The target is an F5/8 type C domain-containing protein from Octopus.

Target sequence: MLDLALSENGTKIGLATSSDEEYPPENIIDGKTETFWTMTGLFPQEFVLSFPSLMEINEIAILCCNVADLRIESSMKSSLDNDDWNFLAESTLPMLESELTEEKFLVNAKVQYLRFLILSGHDSFASVHKVTINGTSVR

Starting minibinder sequence: GLTLEEVREILEEAEEEGGKLSLLVNLNGKPIKRRFKSAEEAIEKIREIVENHPEVKSFFVFLNDEGEYLRYKDGEFYLMKEELR

Structure prediction before any mutation:
């Protein structure tokens, strides 16, 4: 099973609202749980995954902390320069005192981009440590 | 870079203004988060990390919902303000 979120498989961060040099958004897609992207409490915040080609996905997992209202949208378009996003999933994630939260979404979509909207959080910051995506390239 | 005394003053000011003081640090290969109950608790933990965990090269302490935070990097503290893209 190929993790479509990995940068080694061609996936890139297409956009992120926050980027501190010490914990940049590319840490979301390096496959490591000890690295992370961090953002302040200036919600909403977002990041976008850009796949190297059209993908058919069936599962999204996100490992994060202090994320509360999360919305996931997708696009099949060839570029990010339009506002044509399709709803895919949403959840209100719990606050855990000392552990990271993992949430999984069963989906069925063809995607060129995935947009993760962090609409609210539990604290003065939130972080995303890893995204895992199961699926295949559409050929 | 800011001294620990300056960091303490910043934490106290943030607390006085109603800020939420929260730590994010990678310690022993694990990300750790902690919401502090007070500026005193925050500076005590920061001092402990700086003094007892030299392997920790960077961490953040978030100060409020206005996008202000402290960045620690290689022994130095910086007061930061997030600008959204």
């Amino acid at each position: 099973m190929l993790d479509l979120a990995l940068s080694e498989n061609g996936t890139k961060i297409g956009l992120a609202t926050s980027s501190d040099e010490e914990y940049p958004p590319e840490n979301i897609i390096d496959g490591k749980t000890e690295t992370f992207w961090t953002m302040t409490g200036l919600f909403p915040q977002e990041f976008v995954l850009s796949f190297p080609s059209l993908m058919e996905i069936n599962e999204i997992a996100i490992l994060c902390c202090n994320v509360a209202d999360l919305r996931i949208e997708s696009s099949m378009k060839s570029s990010l320069d339009n506002d044509d996003w399709n709803f895919l999933a949403e959840s209100t994630l719990p606050m855990l005192e000392s552990e990271l939260t993992e949430e999984k979404f069963l989906v069925n979509a063809k995607v060129q981009y995935l947009r993760f909207l962090i609409l609210s959080g539990h604290d003065s910051f939130a972080s995303v440590h890893k995204v895992t995506i199961n699926g295949t390239s559409v050929r | 870079g800011l001294t620990l005394e300056e960091v303490r003053e910043i934490l106290e000011e943030a607390e006085e203004e109603g800020g939420k003081l929260s730590l994010l640090v990678n310690l022993n290969g694990k990300p750790i988060k902690r919401r502090f109950k007070s500026a005193e608790e925050a500076i005590e933990k920061i001092r402990e990390i700086v003094e007892n965990h030299p392997e920790v090269k960077s961490f953040f302490v978030f100060l409020n919902d206005e996008g202000e935070y402290l960045r620690y990097k290689d022994g130095e503290f910086y007061l930061m303000k997030e600008e959204l893209r």

All structures and binding changes described here come from computer prediction, and none is measured in a lab.

## Candidate 1: E82N

If we introduce E82N into the starting design, our baseline, does predicted binding go down? Yes, it drops sharply. In a binder loop, E82 lies against target T40 and hydrogen-bonds to S18, Q45 and T40, including its backbone. The variant cannot be placed reliably on the target. Shorter, uncharged asparagine probably cannot sustain this network, and E82 stays.

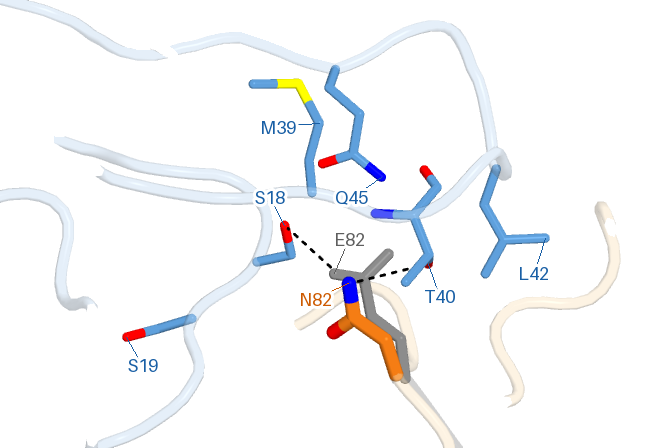
E82N near target S18, T40 and Q45, with the old side chain gray, the new one orange and target residues blue. Here and below, any dashes link polar atoms that lie close in one sampled model; some don't hold up in repeat predictions, and the text doesn't count them.

## Candidate 2: R35K

Is R35K a neutral change for predicted binding? No, it is highly detrimental, leaving no trustworthy model of the complex. R35, on binder strand 2, only grazes target H122 and D123, so its contacts here do not explain the loss. Lysine keeps the charge, which suggests that arginine's reach or broad hydrogen-bonding tip matters. The edit is dropped.

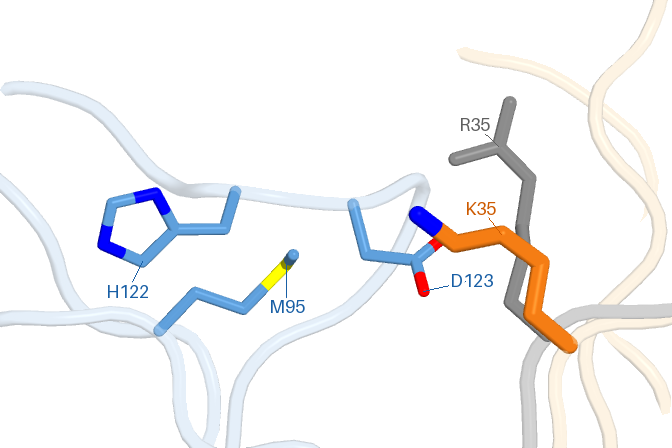
R35K with target M95, H122 and D123.

## Candidate 3: I43M

Which way does predicted binding move with I43M? It shows no real change. Neither side chain, on binder helix 2, makes lasting contact with the target. Binder R71 gains a salt bridge to target E21, without evident benefit, and the baseline stands.

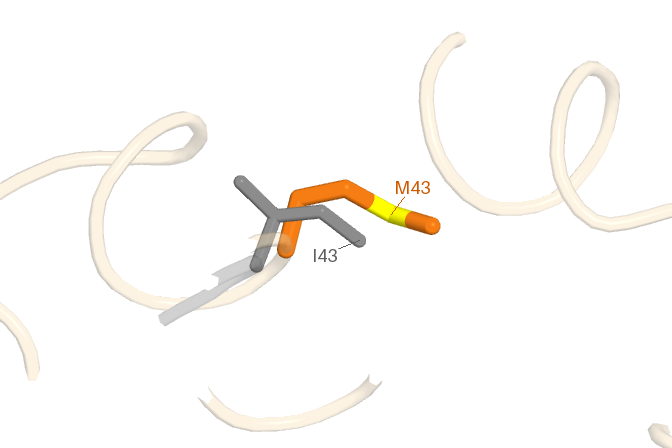
I43M, with no target residue close enough to draw.

## Candidate 4: K33P

Would K33P compromise the binder's hold on the target? Unlikely; the hold is predicted to tighten greatly. On binder strand 2, K33 touches target C65 and hydrogen-bonds to N66 and the L96 backbone. Proline gives up those bonds but nestles against C65 and S98, and its backbone hydrogen-bonds to S98. Its compact, rigid ring may fit this patch well enough to outweigh those losses and that of a bond from binder S58 to target Y23. This candidate becomes the baseline.

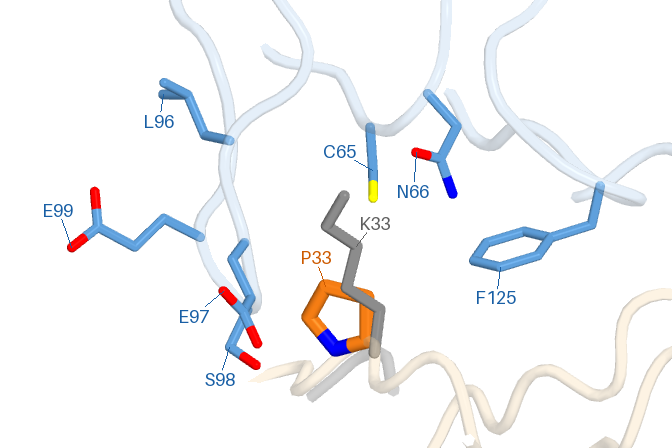
K33P with target C65, N66, L96 and S98.

## Candidate 5: L24F

If we make L24F, does predicted binding fall? Yes, steeply. L24, on binder strand 1, rests against target F36 and F125. Phenylalanine keeps both and reaches H129, but binder P31 loses contact with target E34, and binder P33 loses its bond to target S98. Despite gains on strand 3, the larger ring seems to displace strand 2. Leucine stays.

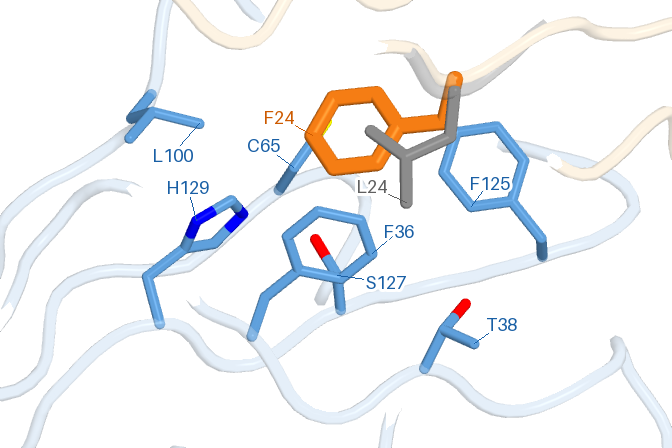
L24F with target F36, F125 and H129.

## Candidate 6: S58P

Is S58P neutral as far as binding goes? Yes, it is predicted to be. In this baseline, S58 on binder strand 3 only brushes target E22 and Y23. Proline leans on E22 and makes a backbone hydrogen bond to Y23, while binder P33 loses its bond to target S98. These changes may cancel, and the edit is not kept.

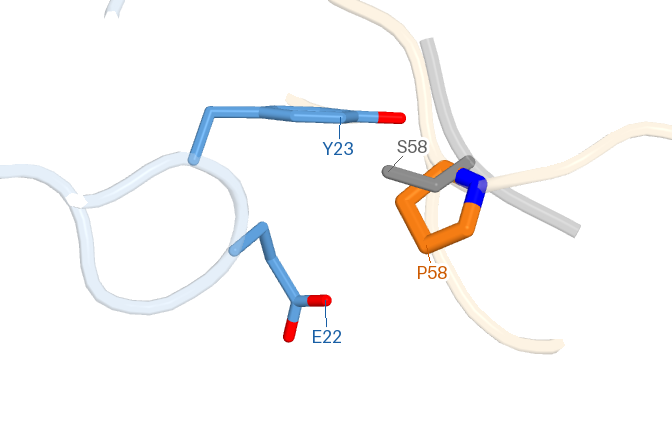
S58P with target E22 and Y23.

## Candidate 7: N64E

In which direction does N64E send predicted binding? Far downward, with no dependable bound arrangement. N64, in a binder loop, has only a faint contact with target S124, too little to explain this. Glutamate's negative charge may be repelled by nearby target D123. The baseline is unchanged.

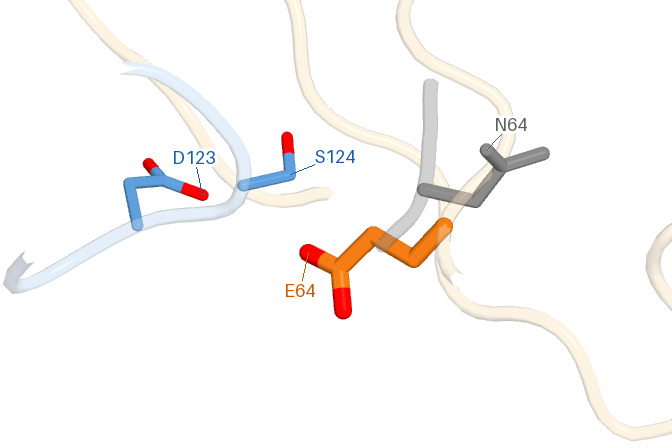
N64E with target D123 and S124.

## Candidate 8: F62N

Would F62N weaken the binder's grip? Yes, severely, according to the prediction. F62, on binder strand 3, covers target T38, S124 and F125. Asparagine adds a hydrogen bond to S124 but loses T38. Elsewhere, binder K20 loses its bond to target S124, and binder P31 shifts from target E34 and F36 to L100. A small polar group apparently cannot replace the broad aromatic surface, so F62 stays.

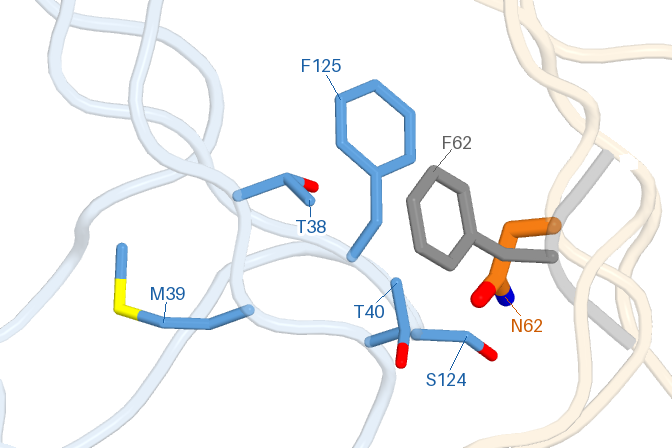
F62N with target T38, S124 and F125.

## Candidate 9: R35D

If we introduce R35D, does predicted binding go down? Yes, drastically, and the variant finds no convincing placement. In the current baseline, binder R35 hydrogen-bonds to the backbone of target H122 and forms a salt bridge with D123. Aspartate would face that acid with a like charge. Since lysine also fares badly, arginine's shape probably matters along with its charge, and R35 stays.

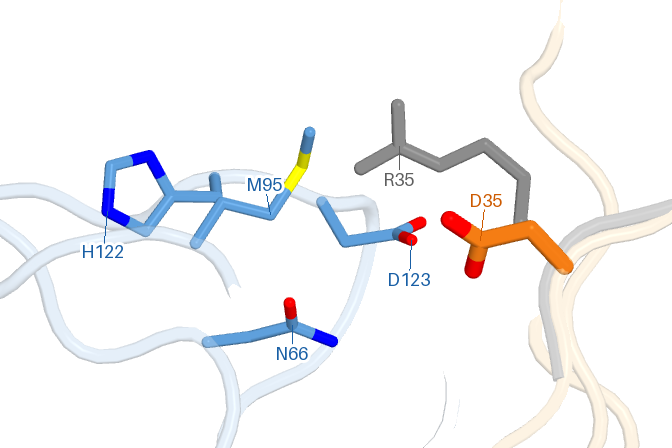
R35D, laid onto the earlier design's pose, with target H122 and D123.

## Candidate 10: S22N

Is S22N a neutral change? No, it is predicted to be detrimental. S22, on binder strand 1, hydrogen-bonds to target D123 and touches F125. Asparagine keeps both and adds a bond to S124, so the contacts do not account for the decline. The spot may simply suit a smaller side chain, and serine stays.

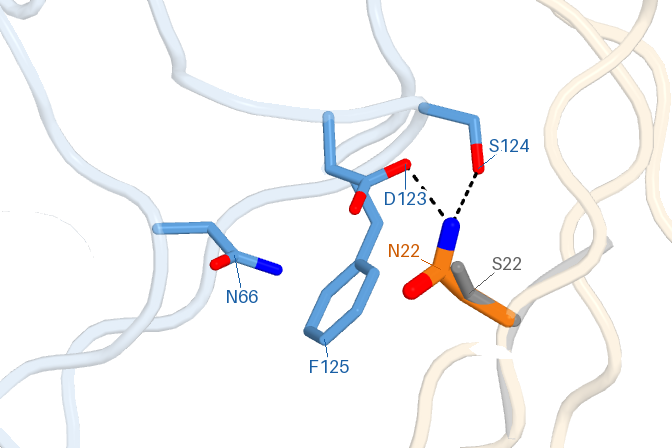
S22N with target D123, S124 and F125.

## Candidate 11: R71K

Which way does predicted binding move with R71K? Upward: it improves. R71, on binder strand 4, forms a salt bridge with target D20. Lysine keeps the bridge and also lies against D20 and E22, while binder S58 regains hydrogen bonding to target Y23. The slimmer positive side chain may settle more closely into this acidic loop. R71K joins K33P in the baseline.

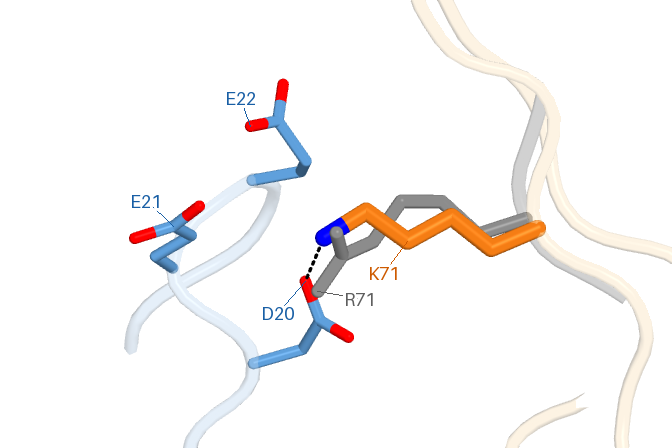
R71K with target D20, E21 and E22.

## Candidate 12: L24S

Would L24S compromise the hold on the target? Yes, the predicted hold is far weaker. Serine hydrogen-bonds to target T38 and still touches F125, but loses leucine's contact with F36. Binder K20 and P33 also lose their bonds to target S124 and S98. Taken with L24F, this suggests a site that needs a medium-sized hydrophobic side chain. The edit is discarded.

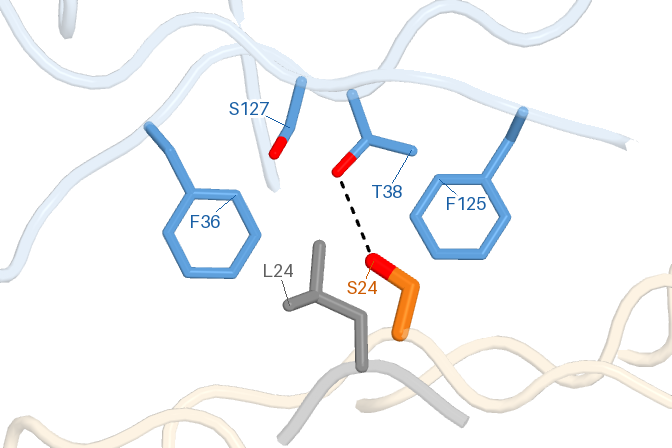
L24S with target F36, T38 and F125.

## Candidate 13: P33N

If we make P33N, does predicted binding fall? Yes, it drops. Asparagine keeps target C65 and picks up F125, but loses proline's packing and backbone bond with S98. Binder R85 also loses its backbone bond to target T17. The fit against S98 may be what distinguishes proline, which stays.

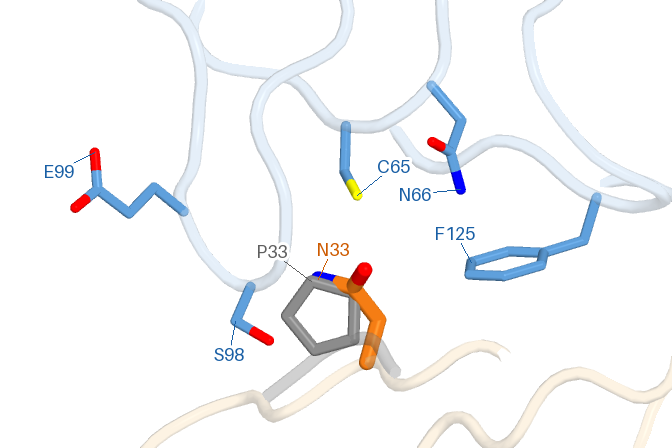
P33N with target C65, S98 and F125.

## Candidate 14: E83W

Is E83W neutral for predicted binding? No, it is detrimental. In the binder's final loop, E83 only skims target T17, and tryptophan only skims L42. Binder L84 loses contact with target T17, R85 loses its backbone bond there, and binder F62 leaves target T40. The bulky ring may unsettle its neighbors while adding little itself. It is not kept.

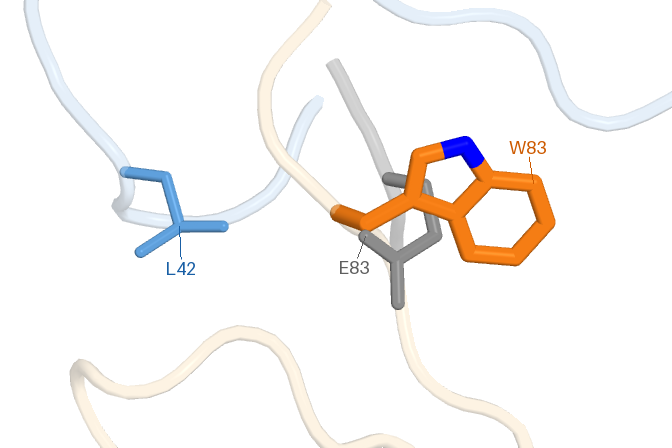
E83W with target L42.

## Candidate 15: K71Q

In which direction does K71Q send predicted binding? Steeply downward. Glutamine hydrogen-bonds to target D20, but lacks lysine's salt bridge and its close fit against D20 and E22. Arginine and lysine both supply a positive charge, which this acidic loop appears to need. K71 stays.

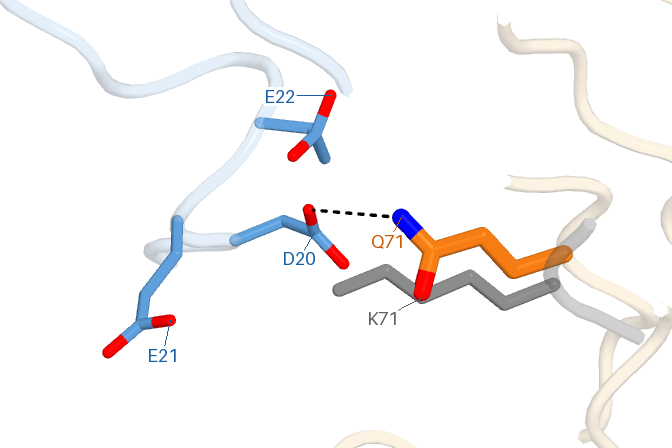
K71Q with target D20, E21 and E22.

## Candidate 16: L84I

Would L84I loosen the binder's grip? Unlikely; the predicted hold stays about the same. L84, in the binder's final loop, touches target T17 and L42, whereas isoleucine has no consistent contact. Binder R85 loses its backbone bond to target T17, while binder E82 picks up target L42. These tail contacts seem dispensable, so their loss alone may not explain E83W. The baseline stands.

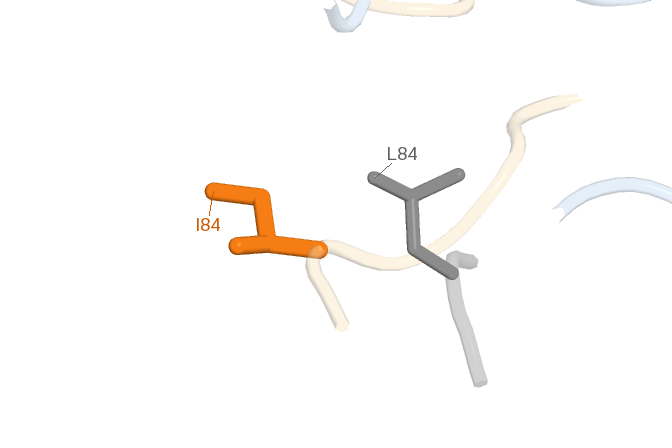
L84I, with the old binder laid onto the new pose and no target residue close enough to draw.

## Candidate 17: P33Q

If we introduce P33Q, does predicted binding go down? Yes, it declines. Like asparagine, glutamine touches target C65 and F125 but loses S98. New contacts from binder L24 to target T38 and binder S58 to target E22 do not make up the difference. Proline remains, probably helped by its shape and rigidity.

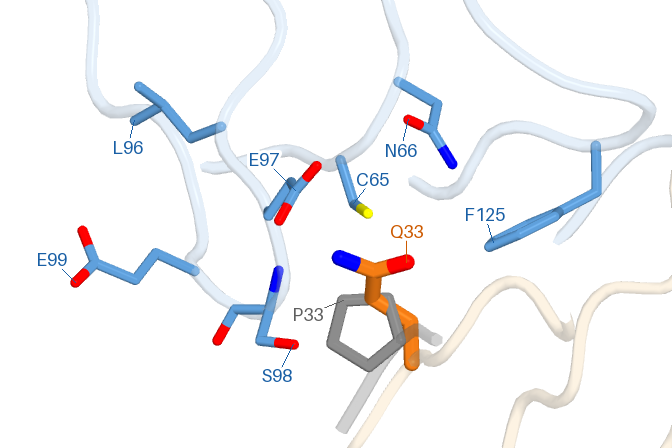
P33Q with target C65, S98 and F125.

## Candidate 18: N26V

Is N26V a neutral change? No, it is predicted to be beneficial. N26, on binder strand 1, hydrogen-bonds to the backbone of target E34. Valine only grazes E34 and F36, and binder P31 loses contact with F36, so the contacts do not explain the gain. Valine's preference for strands may steady the binder's sheet. N26V enters the baseline.

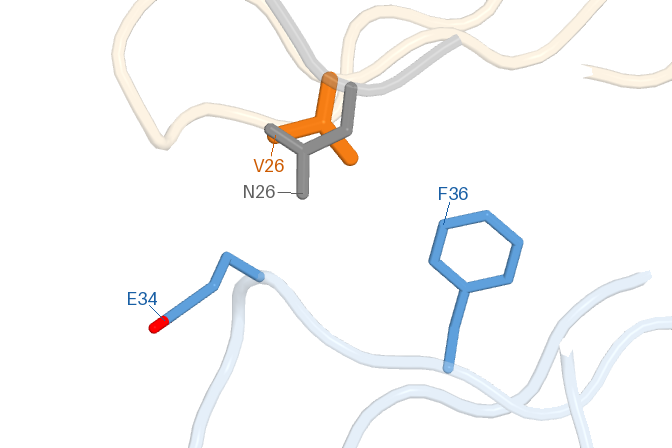
N26V with target E34 and F36.

## Candidate 19: D65E

Which way does predicted binding move with D65E? Neither way, to any real extent. D65, in a binder loop, lightly touches target G41, L42, D123 and S124, while glutamate brushes only G41 and L42. Such marginal contacts seem to tolerate a longer side chain of the same charge. The edit is not carried forward.

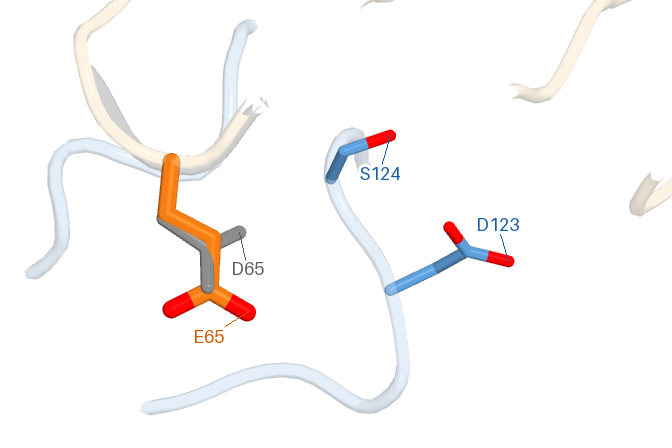
D65E with target D123 and S124.

## What this target wants

The best design overall combines K33P, R71K and N26V. Its interface is modelled with confidence, and its predicted binding is far better than the starting design's.

Final sequence: GLTLEEVREILEEAEEEGGKLSLLVVLNGKPIPRRFKSAEEAIEKIREIVENHPEVKSFFVFLNDEGEYLKYKDGEFYLMKEELR

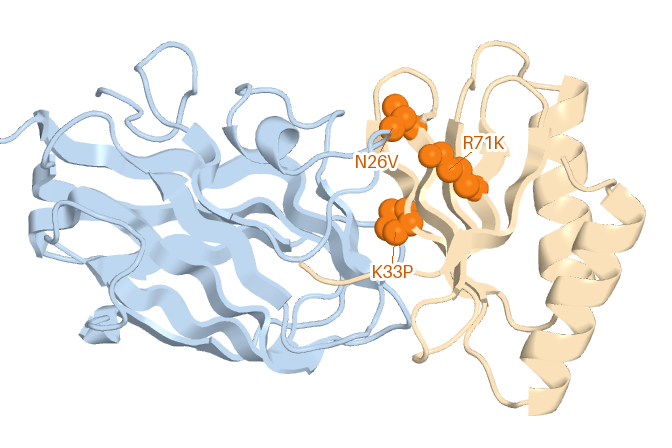
The final complex, with the target pale blue, the binder pale orange and side chains that differ from the start as orange spheres.

The predictions favor a binder sheet with well-fitted hydrophobic side chains: medium-sized L24 against target F36 and F125, aromatic F62 over target T38, T40, S124 and F125, and compact P33 against target C65 and S98. They also favor small S22 beside target D123, and valine over asparagine at binder position 26.

Charged residues appear to anchor the rest. The binder does best with arginine at 35 for target H122 and D123, lysine at 71 for target D20, and glutamate at 82 for target S18, T40 and Q45. Binder F60, Y69 and K73 also engage the target loop from D20 to Y23, though no candidate tests them.

The predictions argue against a large ring or small polar group at binder position 24, the polar replacements tried at 33 and 62, losing the charge at 71, glutamate at 64 and tryptophan at 83. Positions 43, 58, 65 and 84 tolerate the edits tried. An extra hydrogen bond is no guarantee of better predicted binding, and fit and charge appear to be the better guides.